The starting design is a nanobody with a run of oily residues in its first binding loop, CDR1, and the modelling finds no convincing place for it on its target, a polyhydroxyalkanoic acid system protein from Gammaproteobacteria. All structures and binding effects here are computed, not measured.

Target sequence: MATVDITREHSLGKEKAKEQAQLMADKLAQKLDAKCAWEGDVLTFKRSGADGAVHVSDSDVRVVVKLGMMLTPMAGMVKGEIDKALQKYLA

Starting nanobody: EVQLVESGGGLVQPGGSLRLSCAASGFFMFLFFHSWVRQAPGKGLEWIGRIGPAGSTDYNPSLKSLVTISRDNSKNTLYLQMNSLRAEDTATYYCARSLDPSEDYIEGLDIWGQGTTVTVSS

The two are predicted to dock like this:
Amino acid sequence: MATVDITREHSLGKEKAKEQAQLMADKLAQKLDAKCAWEGDVLTFKRSGADGAVHVSDSDVRVVVKLGMMLTPMAGMVKGEIDKALQKYLA
Amino acid sequence: EVQLVESGGGLVQPGGSLRLSCAASGFFMFLFFHSWVRQAPGKGLEWIGRIGPAGSTDYNPSLKSLVTISRDNSKNTLYLQMNSLRAEDTATYYCARSLDPSEDYIEGLDIWGQGTTVTVSS
């Protein structure tokens, strides 16, 4: 099992950051075939073989993805795609 | 907007070789299993093989000496290399996606391409 854990700072404020996080999550959930839901400032997503959460604050966004055994070898590629998405939506 | 599109089919002589392509859009291929499946005219579906997220392949034992499945993650594209083609290999060839491995090779394929036709004829 592998964990991808990435934090990106932003100056958007929490409300705008949550709007951007939702847009990012919609695209990533489609590409991952995952189901997602908000619980407060945390957007969770789940699919077979992967669970994740996006934690939104006033000053940063933290993405944590836990990969099961079948997807563990792909952790580096998953990290790369998350980095790209954070740069696109929280820039 | 999730889509698989096969290409590379056509007419080929017996003994020839052909490489089919399957381009994916709207999702990352490296997060799924993908299979090649074929259907000869008037016949049922025949599973050819599959490739998993880490690149492990598994083949129909009756075809394993004739085919090779590969994937180029940078192009989000799957390939089927076929060699020593025979008239009985005439079929429509499909690529298809699944989330998890299954012992029923065709059950669980959720996204299918439209197929590409290969005709092996002298």

Residues are numbered sequentially along each chain, not by an antibody scheme. Each round makes swaps in the template, the best nanobody so far.

What happens when F28N, F30M and F32Y replace three CDR1 phenylalanines, none with a known partner?

Prediction: The modelled interface deteriorates. The variant also lacks a reliable pose, so no contacts explain why.

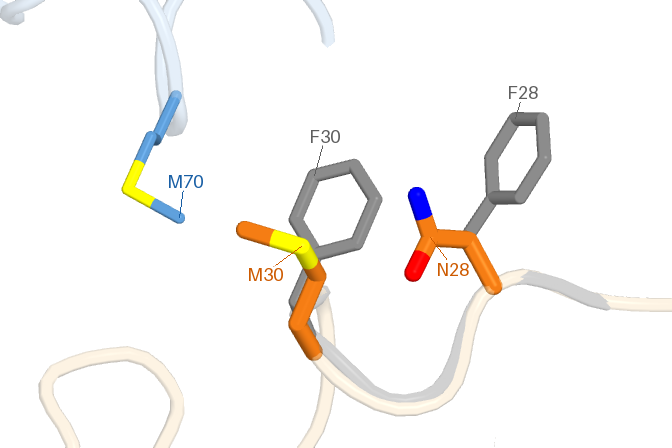
F30M and F28N near target Met70, with the old binder laid onto the new pose, old side chains gray, new ones orange and target residues blue. Dashes in these pictures mark polar contacts in a single prediction; some don't hold up in repeat predictions, and the text doesn't count them.

How does the still unplaced nanobody respond to F32N in CDR1 with P53L in CDR2?

Prediction: This pair worsens the modelled interface, and the placement stays too uncertain to interpret.

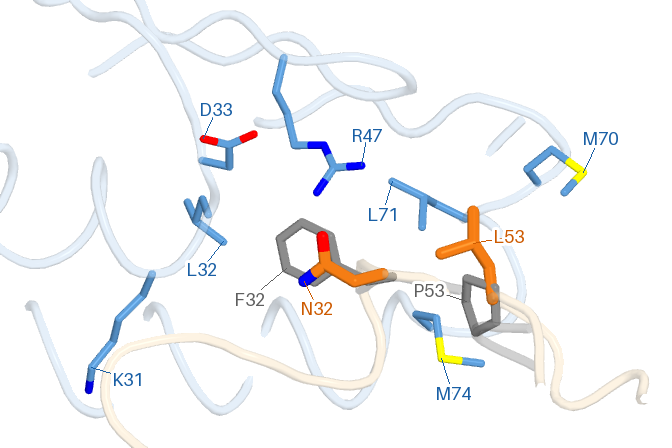
P53L and F32N with target residues including Leu32, Arg47 and Met70.

What about L31V and F32M, which reshape two CDR1 side chains while keeping them hydrophobic?

Prediction: Again the modelled interface deteriorates, with no settled pose. Oiliness alone may not be enough here.

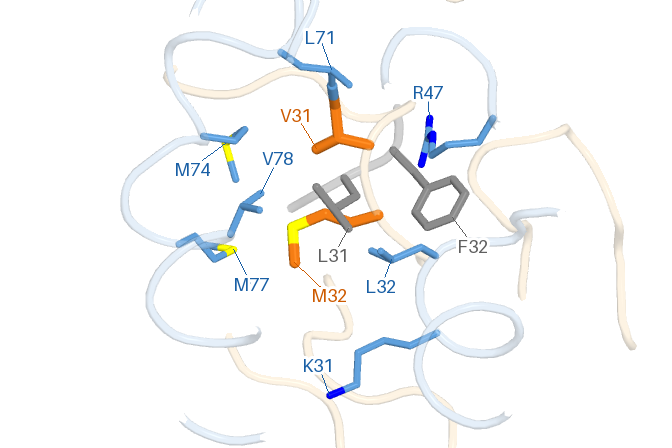
L31V and F32M with target residues including Leu32, Arg47 and Leu71.

What comes of G26T and P53W, which enlarge two residues with no established contacts?

Prediction: The modelled interface gets worse and offers no dependable contacts to interpret. The starting design remains the template.

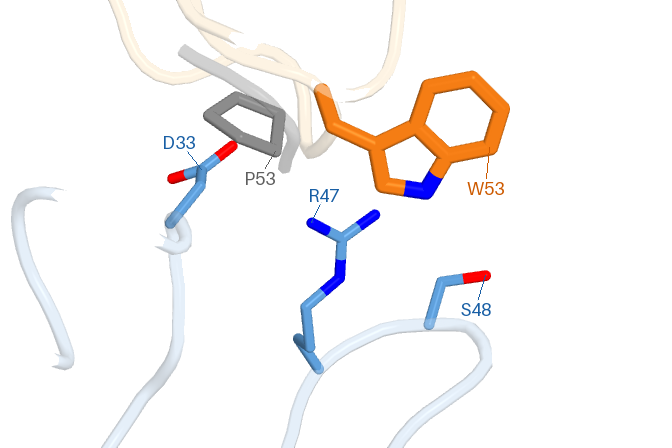
P53W near target Asp33, Arg47 and Ser48, with the old binder laid onto the new pose.

In CDR3, where contacts are equally unknown, what do D100E and Y105P do?

Prediction: The modelled interface improves, and a credible pose appears. Binder Glu100 rests against target Ser48 and hydrogen bonds to it, while binder Pro105 has no lasting target contact. The longer acid may supply reach and the proline may stiffen the loop, but their effects cannot be separated. Both enter the template.

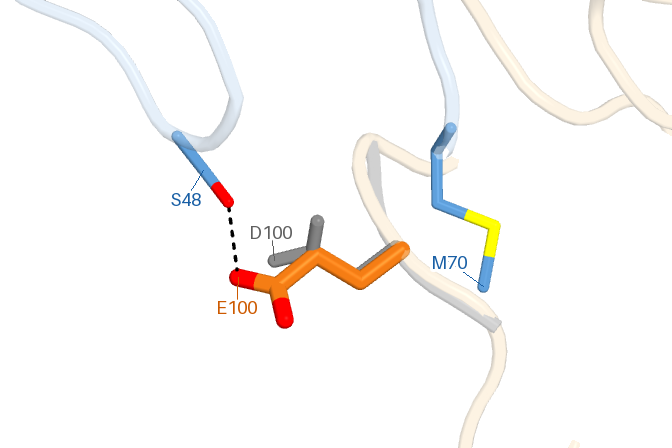
D100E with target Ser48 and Met70.

Binder Gly52 has no regular partner, and binder Leu99 only grazes target Asp33 and Arg47. What follows from G52L and L99F?

Prediction: Together they improve the modelled interface and are kept. Leu52 meets target Met70, and Phe99 lies against target Asp33, Arg47 and Ser48. Both plausibly fill empty space, and a flat ring is a good match for an arginine side chain.

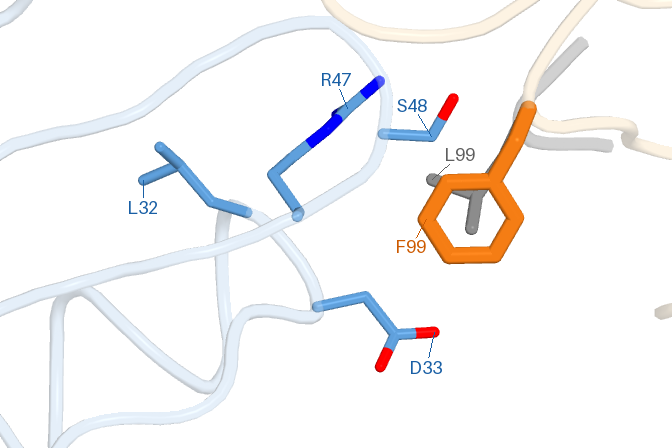
L99F with target Leu32, Asp33, Arg47 and Ser48.

Binder Phe27, in CDR1, leans on target Lys31. How does the larger ring of F27W fare?

Prediction: The modelled interface improves, and Trp27 joins the template. It keeps the same partner, while binder Phe32 gains contact with target Arg47. The broader ring may cover more of the lysine's hydrocarbon stem or adjust how the loop sits.

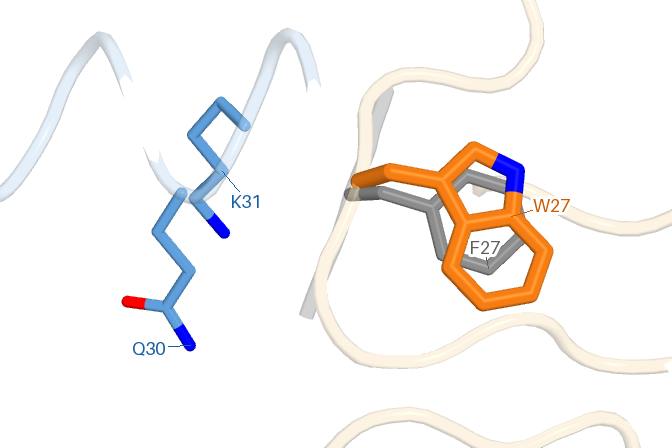
F27W with target Gln30 and Lys31.

Binder Phe30 touches target Met74 and Met77, and binder Phe99 covers target Asp33, Arg47 and Ser48. What is the effect of F30G with F99Q?

Prediction: The modelled interface deteriorates sharply, and the pose becomes unreliable. Removing both rings probably strips packing from two separate patches, though either loss could dominate.

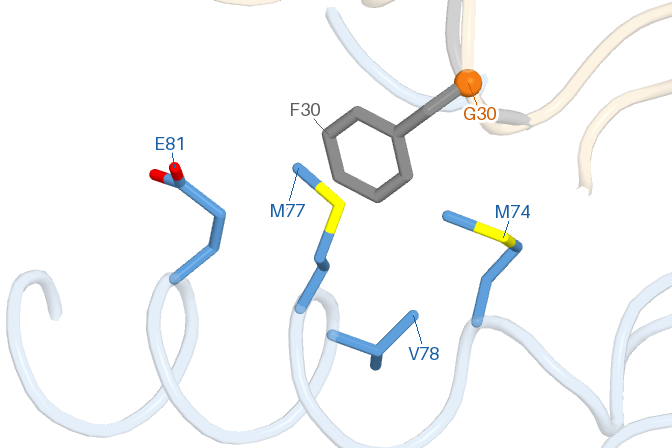
F30G near target Met74, Met77, Val78 and Glu81, with the variant laid onto the earlier pose.

In CDR2, binder Ala54 sits against target Pro73. What does A54M change?

Prediction: The result is a poorer modelled interface. Met54 touches the same proline and finds no new partner, so its flexible length may be a cost without a return.

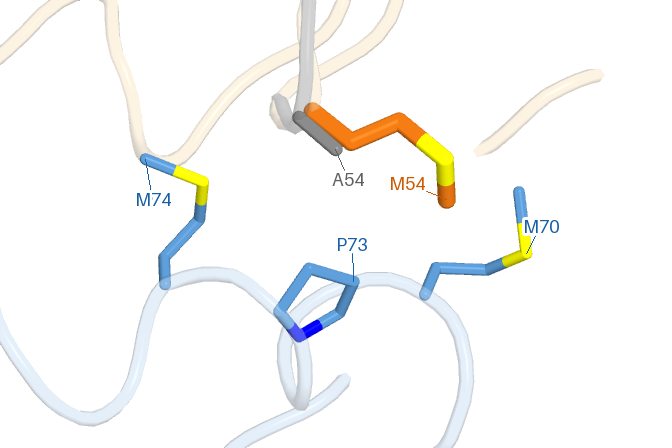
A54M with target Met70, Pro73 and Met74.

Binder Gly26 brushes target Gln30 and Lys31, while binder Arg97 forms a salt bridge with target Asp33. Where do G26Q and R97N lead?

Prediction: The modelled interface suffers badly, leaving no trustworthy pose. Neutral asparagine cannot replace the charge pairing, a likely cause, although losing glycine's backbone freedom may also matter.

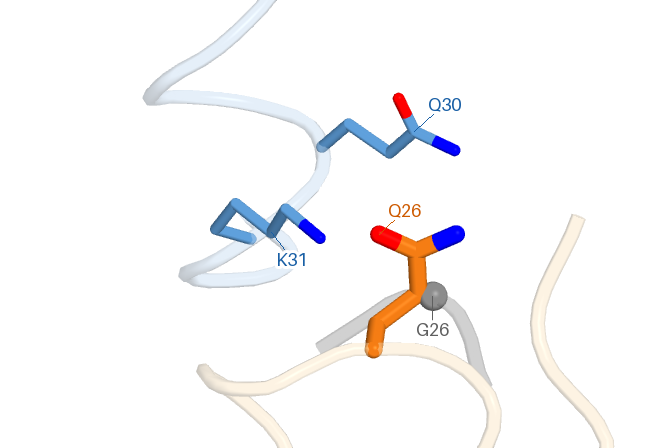
G26Q near target Gln30 and Lys31, with the variant laid onto the earlier pose.

Binder Phe33 contacts target Met70, whereas binder Ser56 and Gly108 have no consistent partners. What do F33L, S56Q and G108A, one in each loop, bring?

Prediction: The modelled interface improves, and all three carry forward. Leu33 stays on target Met70, which binder Pro53 and Pro101 now reach too. Gln56 and Ala108 still make no stable contact. The smaller leucine may let the loops close around the methionine, but no swap is tested alone.

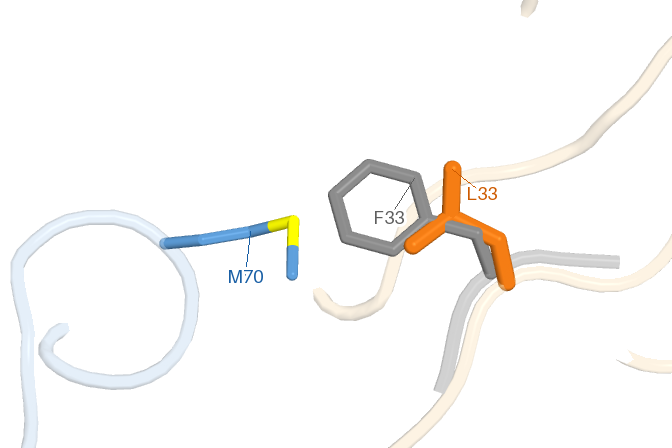
F33L with target Met70.

Binder Phe28 lies against target Lys31 and Glu81, and its backbone hydrogen bonds to that lysine's backbone. How does F28M compare?

Prediction: It makes the modelled interface worse. Met28 retains those contacts, and binder Leu52 regains a lapsed contact with target Met70, so the contacts do not explain the decline. A rigid ring may simply fit better.

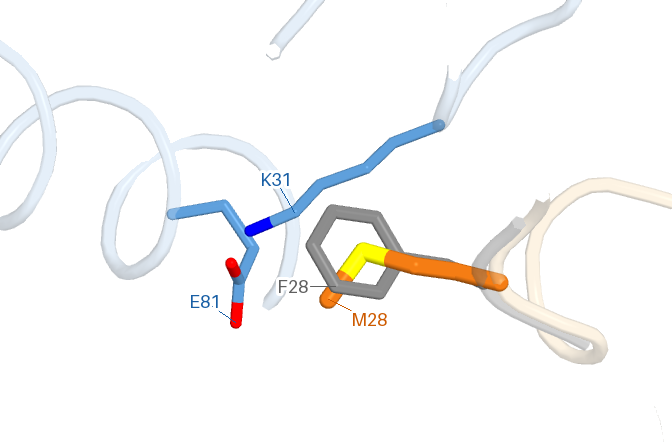
F28M with target Lys31 and Glu81.

Binder Asp110, in CDR3, sits near another negative charge, target Asp33. What does D110S do?

Prediction: The modelled interface deteriorates. Ser110 has no persistent target contact, and removing the apparent repulsion would not account for a loss. Perhaps the aspartate helps hold its own loop in shape.

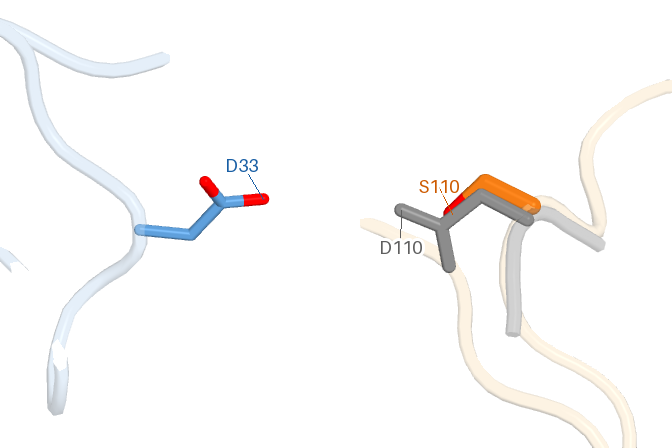
D110S with target Asp33.

Binder Phe30 rests on target Met74 and Met77. Binder Leu31 touches target Leu32 and Leu71, with a backbone hydrogen bond to target Arg47. What if F30L and L31F exchange their side chains?

Prediction: A large deterioration of the modelled interface follows. Both positions keep their partners and Phe31 adds target Val78, but binder Pro53 loses target Met70. The relocated bulk may disturb neighbouring packing, suggesting that shape matters as well as oiliness.

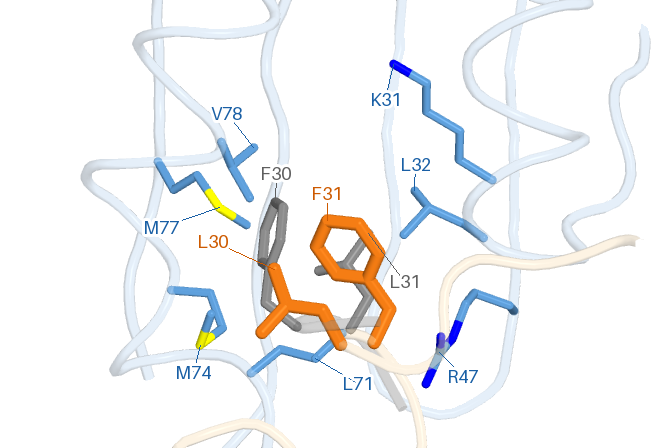
L31F and F30L with target residues including Leu32, Leu71, Met74, Met77 and Val78.

Binder Gly26 skims target Gln30 and Lys31, and binder Phe32 presses on target Leu32, Asp33 and Arg47. How do the polar swaps G26D and F32N play out?

Prediction: The modelled interface becomes much worse, and the nanobody cannot be placed with confidence. Asparagine probably cannot replace the ring's broad surface, though the change at the glycine may contribute.

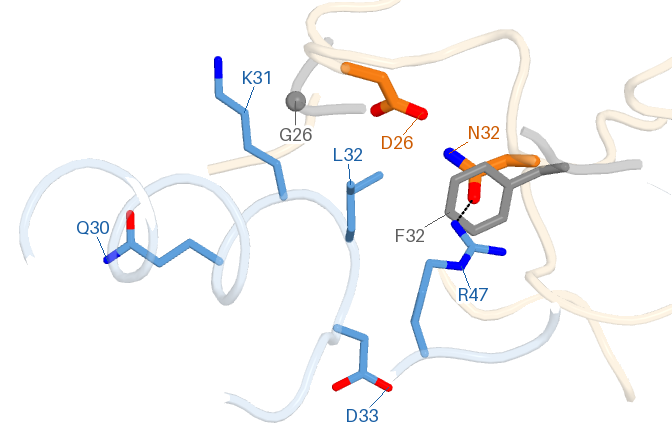
F32N and G26D with target Gln30, Lys31, Leu32, Asp33 and Arg47.

Binder Phe28 meets target Lys31 and Glu81, binder Phe99 meets target Asp33, Arg47 and Ser48, and binder Glu100 hydrogen bonds to that serine. What results from F28I, F99Y and E100N?

Prediction: The modelled interface deteriorates steeply. Ile28 and Asn100 preserve the earlier contacts. Tyr99 hydrogen bonds to the side chain and backbone of target Asp33 and stays against target Arg47 and Ser48. However, binder Trp27 loses target Lys31, and binder Phe32 loses target Leu32. The new bonds seem not to offset looser CDR1 packing.

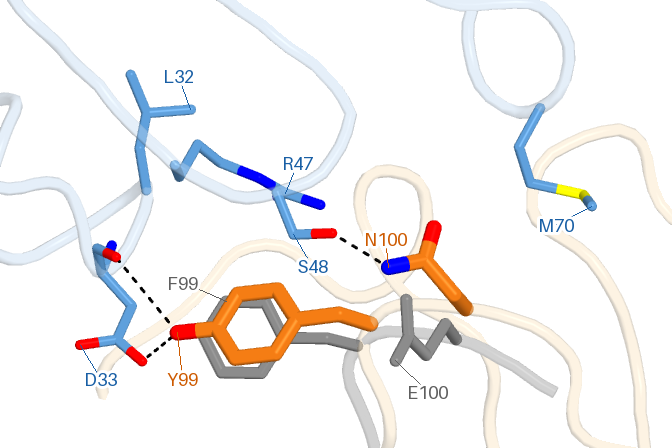
F99Y and E100N with target residues including Asp33, Arg47 and Ser48.

The best design overall is the template from round eleven, carrying F27W, F33L, G52L, S56Q, L99F, D100E, Y105P and G108A. Its modelled interface improves greatly on the start, although confidence in it is only moderate.

Final nanobody: EVQLVESGGGLVQPGGSLRLSCAASGWFMFLFLHSWVRQAPGKGLEWIGRILPAGQTDYNPSLKSLVTISRDNSKNTLYLQMNSLRAEDTATYYCARSFEPSEDPIEALDIWGQGTTVTVSS

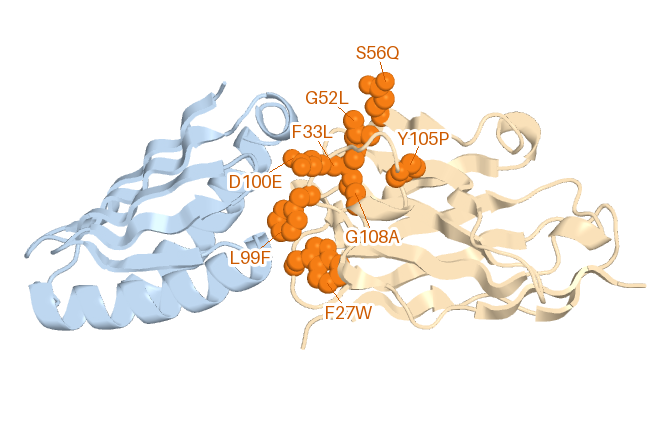
The final complex, with the target pale blue, the binder pale orange and side chains that differ from the start as orange spheres.

For this target, the predictions favor a hydrophobic CDR1 fitted closely to the helices. That means binder Trp27 and Phe28 on target Lys31, binder Phe30 on target Met74 and Met77, and binder Leu31 and Phe32 around target Leu32. Compact side chains appear to suit the neighbouring patch, with binder Leu33, Pro53 and Pro101 around target Met70, and binder Ala54 on target Pro73. In CDR3, the favored arrangement pairs binder Arg97 with target Asp33, lays binder Phe99 against target Arg47 and offers binder Glu100 to target Ser48. Much of this rests on grouped swaps, so individual contributions remain uncertain.

The predictions argue against trading the contacting phenylalanines for small or polar residues, exchanging binder positions 30 and 31, lengthening binder Ala54, or removing binder Asp110 merely because it sits near a like charge. Binder Gly26 also deserves caution, since every variant replacing it fares worse, though always alongside another swap.